A phenylalanine on one of the target's strands sits in the middle of this binding site, surrounded by side chains from two helices and a strand of the binder. The target is a CBM-cenC domain-containing protein from Fusarium oxysporum, possibly just one domain of it, and the binder is an 85-residue minibinder.

Target sequence: MSVSIKSDLAHTGFHSAYWSITNTAQNGYIEQTVTLEQRQLYSLTYWWYIDEDQQPQNFQDCYIGVEQRSVDDSGAYFPDFLQLETPLPLKTWTKQDITFNSETISPAVMKFSIRCLTNAGSGLRIVIDDIHLSKKA

Starting binder: VSGFEVTITGPGATEEVVSTIVELADKLMDGSLKSSEKEEAVEELMQVLRANRLRVRIKSVSPLPFLSVSREPGEVIVRKPRKSQ

The two are predicted to dock like this:
Amino acid sequence: MSVSIKSDLAHTGFHSAYWSITNTAQNGYIEQTVTLEQRQLYSLTYWWYIDEDQQPQNFQDCYIGVEQRSVDDSGAYFPDFLQLETPLPLKTWTKQDITFNSETISPAVMKFSIRCLTNAGSGLRIVIDDIHLSKKA
Amino acid sequence: VSGFEVTITGPGATEEVVSTIVELADKLMDGSLKSSEKEEAVEELMQVLRANRLRVRIKSVSPLPFLSVSREPGEVIVRKPRKSQ
């Protein structure tokens, strides 16, 4: 598994996170610690993109997990858990738009992860980009 | 009140399988569990989904004051309030 920034495959802005998952139960992820106001509604949007020319085998066992975790790892919560559907939407940006309550977890590690449970033989190239988190008015 | 929505897609999910998936989703939404415990729940969830040829989306919903279940051919949607801490 590898994670890199790829400037030529960005939805908006000049940076994207790029995952290549090969032959493994290894996970790719990005995370950032943020300070949230407690017990407030937040909007979280992100885009994902499958950078493959053909349908790869066995990628129906993969998911994108979005986690809100306390810095000391005493508690966690999943605002979104998205199993990738088959057939995969190749070369297409897909938006996810989530509303969640911050509860008491702040400061929070917001983590975006991709994991596959089956061995596909070759990697799934997926990009997560344009992650936007804001308090709802 | 916060809660979560579980969308289960696929052929004929039985009541027992749906209940198992929702229990695992409840663990993902349980703020007292550690990230490692969530990873265990996710691994079990994915194995259940594969064994039954089902797919899932679990997402936060707020507000969500009461339980509801919607059943259509090939799709079950469960909306469940989050457990109190």

All structures and binding outcomes here are computed predictions, not laboratory measurements. Edits are always in the binder, and each design is compared with the parent sequence, the best one so far.

## Design 1

Which way does predicted affinity move with L45M + R57T? Sharply downward. The binder's L45 rests against the target's F81, that central phenylalanine, while methionine finds no steady contact. Threonine still meets the target's L82 but loses arginine's salt bridge to D80 and hydrogen bond to Q96. Either loss could matter.

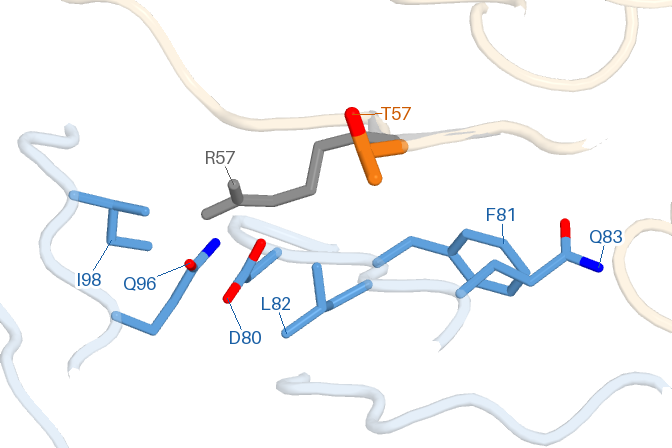
R57T near the target's D80, L82 and Q96, with the old side chain gray, the new one orange and target residues blue. Throughout, dashed lines are the polar contacts of just the one model drawn; the description keeps to bonds found in a majority of the models.

## Design 2

Does S32L + K34M tend to improve or spoil predicted binding? It spoils it. Position 32 only skims the target's loop around S74, whether serine or leucine. The binder's K34 lies against the target's D73, and methionine mostly lets go, perhaps because it has no positive charge to attract the aspartate.

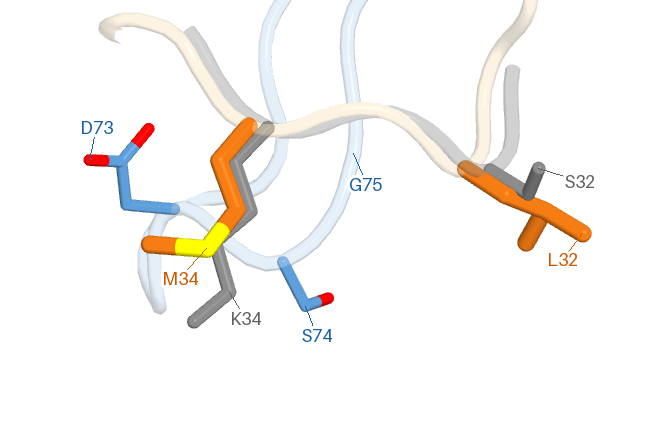
K34M and S32L beside the target's D73, S74 and G75.

## Design 3

Does V56L + K59P reduce the modelled affinity? Yes, greatly. Leucine loses valine's contact with the target's F81 and its backbone pairing with Q83, though another hydrogen bond to Q83 survives. Proline gives up lysine's contact with the target's I98 and, lacking an amide hydrogen, probably suits this binder strand poorly.

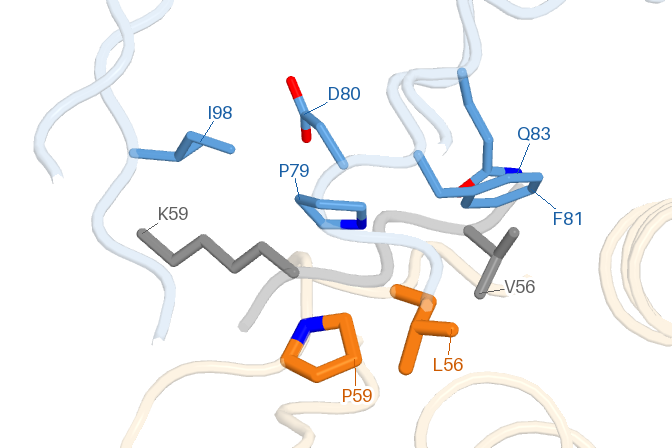
V56L and K59P with the target's F81, Q83 and I98.

## Design 4

Is L28G + Q47N expected to keep, gain or lose binding? It is likely to lose a great deal. Glycine keeps the backbone hydrogen bond to the target's F78 but has no side chain to cover F78 and F81. Position 47 gives up only a glancing contact with the target's L117, so the lost leucine is the likelier cause.

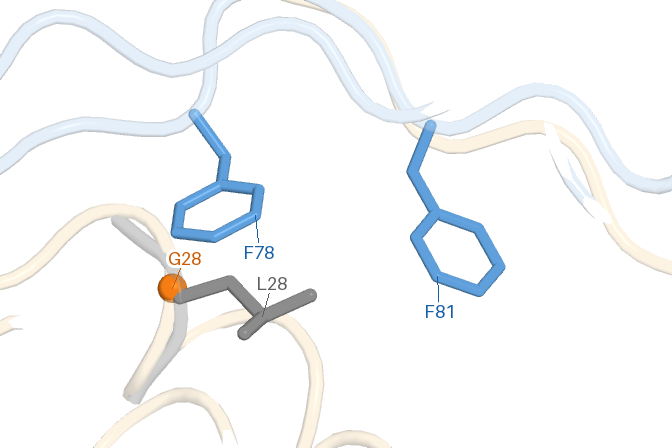
L28G beside the target's F78 and F81.

## Design 5

Where does V56D + S60A take the computed affinity? Far down, and the binder can no longer be placed reliably. In the parent sequence, V56 touches the target's F81, and S60 pairs its backbone with the target's P79. A charge beside the aromatic ring is a plausible problem, but no new contacts can be read to check.

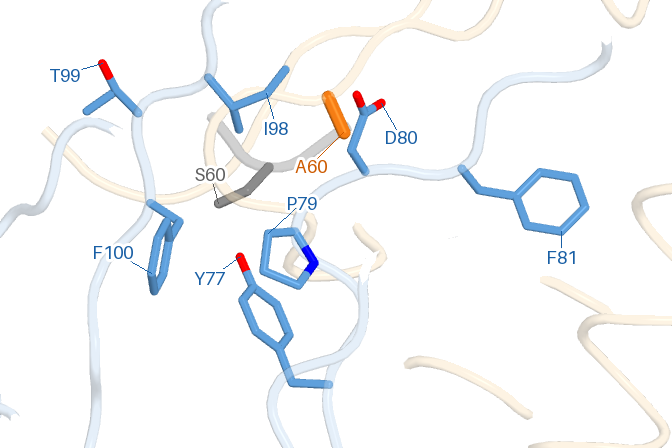
S60A, laid onto the parent sequence's pose, near the target's P79 and F100.

## Design 6

Does G31A + Q47K help or harm predicted binding? It seems to do neither, and the parent sequence stays. Alanine gains a backbone hydrogen bond to the target's A76, while lysine loses the faint contact with the target's L117. The changes may be minor, or they may cancel.

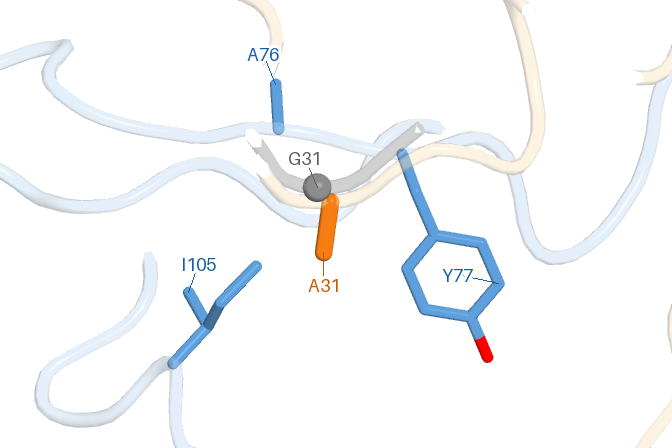
G31A near the target's A76 and Y77.

## Design 7

Does L33I + K34H lower the predicted affinity? Yes, it does. Isoleucine loses leucine's backbone bond to the target's A76, while histidine hydrogen-bonds to the backbone of the target's D73. The binder's L28 and S35 also lose contacts, suggesting that the disturbance spreads from this loop into both helices.

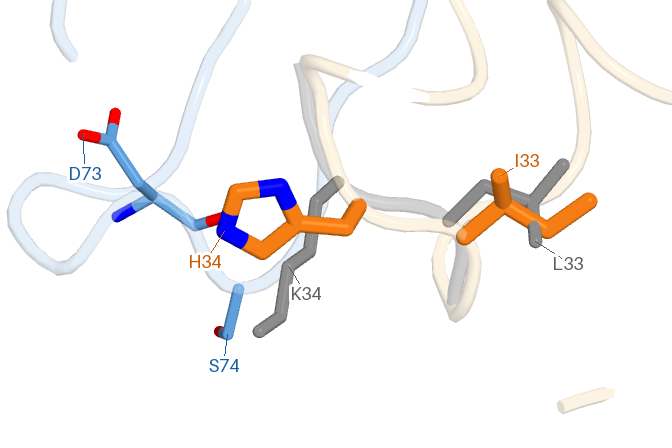
L33I and K34H beside the target's D73 and S74.

## Design 8

Should V42F + R57W keep, gain or lose binding? A large loss is predicted. Phenylalanine meets the target's Y63 and F81, as valine does. Tryptophan offers the target's D80 a neutral hydrogen bond in place of a salt bridge, and misses Q96. The binder's L28 and E43 lose contacts too, possibly because the larger rings shift the fit.

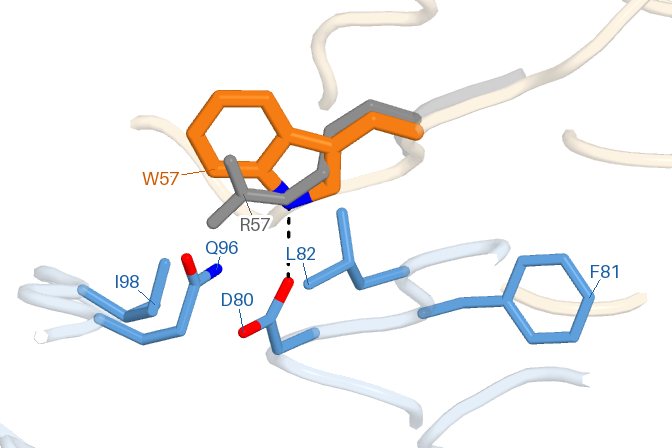
R57W with the target's D80, L82 and Q96.

## Design 9

In which direction does modelled affinity go with D30R + K34G? Steeply downward. Position 30 only brushes the target's A76 before and after, while glycine gives up most of lysine's contact with the target's D73. That hardly explains so large a drop; a more flexible binder loop or the charge reversal may contribute.

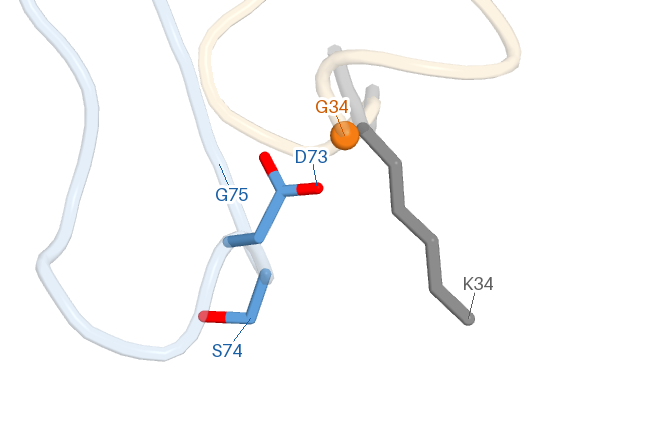
K34G beside the target's D73, S74 and G75.

## Design 10

Is predicted binding better or worse with L33I + S35Y? Worse. Tyrosine keeps serine's hydrogen bond to the target's E67, adds one to K111 and lies against R69 and A76. However, isoleucine again loses the backbone bond to the target's A76, and the binder's L28 leaves the target's F81. The added contacts apparently fail to compensate.

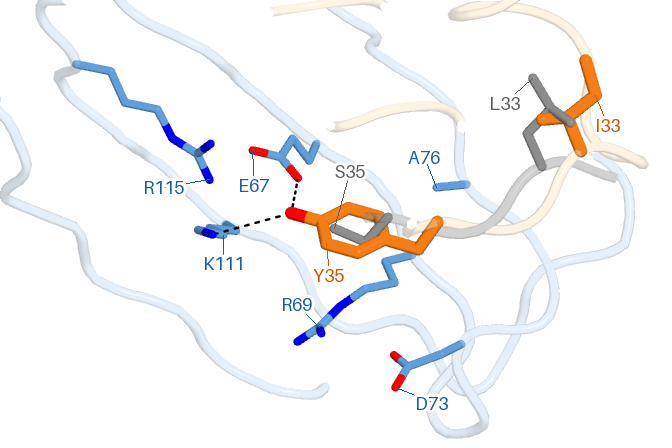
S35Y and L33I near the target's E67, R69, A76 and K111.

## Design 11

Does M29Q + G31A reduce the computed affinity? No, it raises it, and both edits enter the parent sequence. Methionine leans on the target's F78, whereas glutamine's polar amide can hydrogen-bond to that residue's backbone. Alanine again bonds to the backbone of the target's A76. Since G31A brings no net gain alongside Q47K, glutamine may matter more, but neither edit is tested alone.

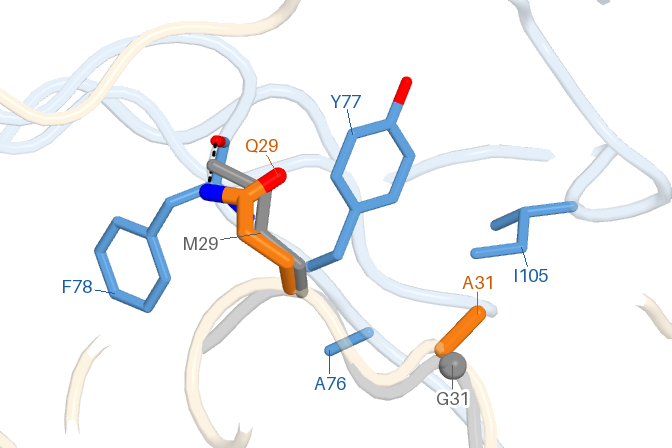
G31A and M29Q beside the target's A76 and F78.

## Design 12

Is Q29K + I58P likely to keep, gain or lose binding? It is predicted to lose heavily, with no dependable placement on the target. The binder's I58 normally touches the target's F81 and pairs with its backbone. Proline cannot donate a backbone hydrogen bond, so it probably disrupts that pairing, though replacing Q29 may also hurt.

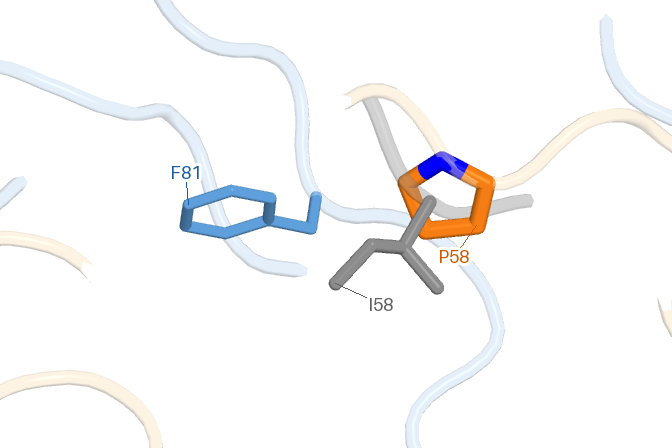
I58P beside the target's F81.

## Design 13

Which way does L28F + S35N move predicted affinity? Downward. Phenylalanine still meets the target's F78 and F81, but without the backbone bond to F78. Asparagine keeps a hydrogen bond to the target's D73 and loses serine's bond to E67. Both side chains are larger and may fit less neatly.

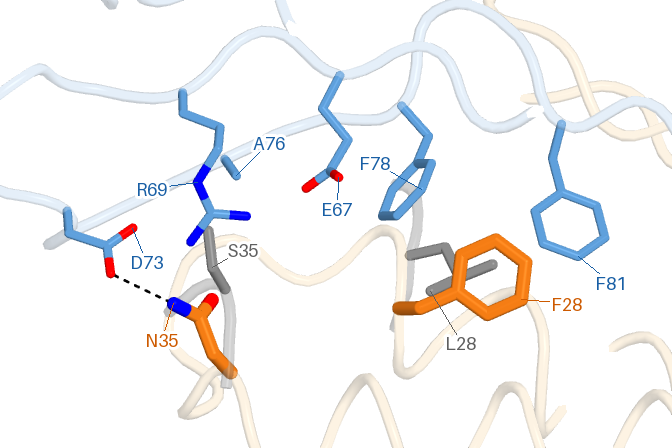
S35N and L28F with the target's E67, D73, F78 and F81.

## Design 14

Does S32Y + K38R improve or spoil modelled binding? It tends to spoil it. Tyrosine, like serine, only grazes the target's S74. Arginine forms salt bridges with the target's E67 and D73 but loses lysine's contact with F78 and hydrogen bond to the A76 backbone. The binder's S35 also releases E67, so arginine may be competing for that partner.

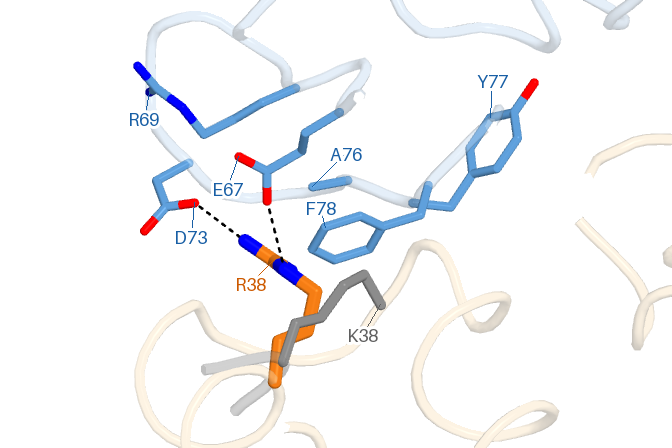
K38R among the target's E67, D73, A76 and F78.

## Design 15

Does L28M + L33I weaken predicted binding? No, it strengthens it, and both edits join the parent sequence. Flexible, hydrophobic methionine keeps contact with the target's F78 and F81, although the backbone bond to F78 goes. Isoleucine restores the backbone bond to the target's A76, which L33 no longer makes in this parent sequence. L33I does the opposite in designs 7 and 10, so its effect seems to depend on its neighbors.

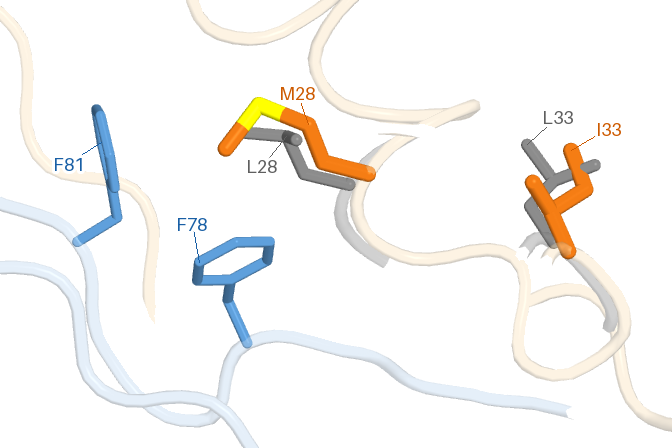
L28M and L33I, with the target's F78 and F81.

## Design 16

Is E39D + R57L expected to keep, gain or lose binding? It is likely to lose much of it. Aspartate, shorter than glutamate, gives up the salt bridge to the target's R115. Leucine retains contact with the target's L82 but cannot bond to the side chains of D80 or Q96. Charge pairs thus vanish on both the binder's second helix and its strand.

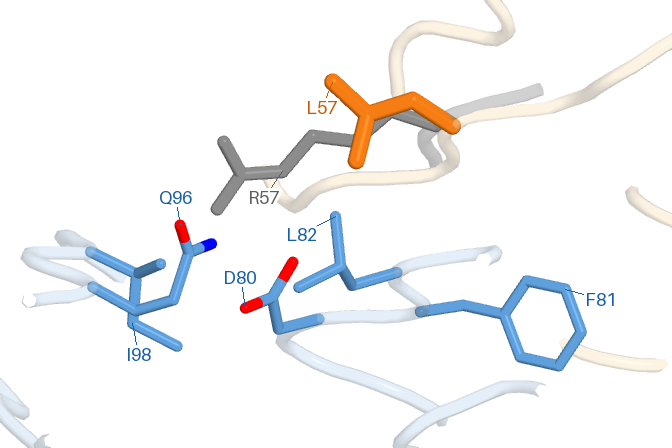
R57L with the target's D80, L82 and Q96.

## What the target wants

The best design overall is design 15, carrying L28M + M29Q + G31A + L33I. It has a confidently modelled interface and is predicted to bind better than the starting binder.

Final binder: VSGFEVTITGPGATEEVVSTIVELADKMQDASIKSSEKEEAVEELMQVLRANRLRVRIKSVSPLPFLSVSREPGEVIVRKPRKSQ

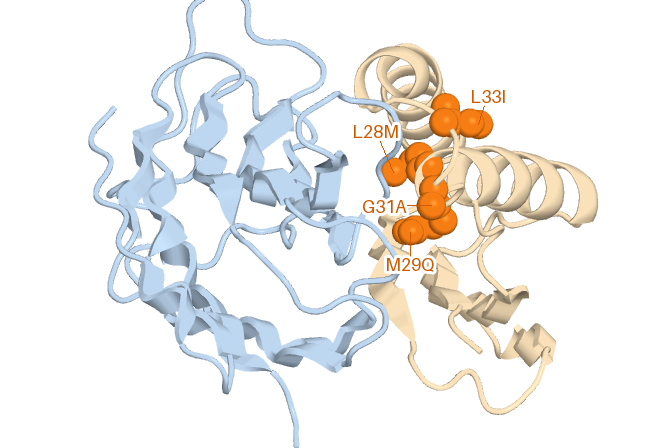
The final complex, with the target pale blue, the binder pale orange and the side chains that differ from the start as orange spheres.

The predictions favor medium-sized hydrophobic side chains around the target's F78 and F81, supplied by the binder's M28, V42, L45, V56 and I58. They also favor an unbroken binder strand, with positions 56, 58 and 60 pairing with the backbone of the target's Q83, F81 and P79.

Around that core, the favored binder has long charged side chains: R57 for the target's D80 and Q96, and E39 for its R115. Along the target's stretch from D73 to F78, it uses backbone bonds from A31 and I33, a polar Q29, a small S35, and lysines at 34 and 38.

The predictions argue against proline in the binder strand, glycine at 28, aspartate at 56, added bulk at 32 or 35, and any of the tested replacements for K34 or R57. Because every edit comes paired with another, these preferences remain inferences.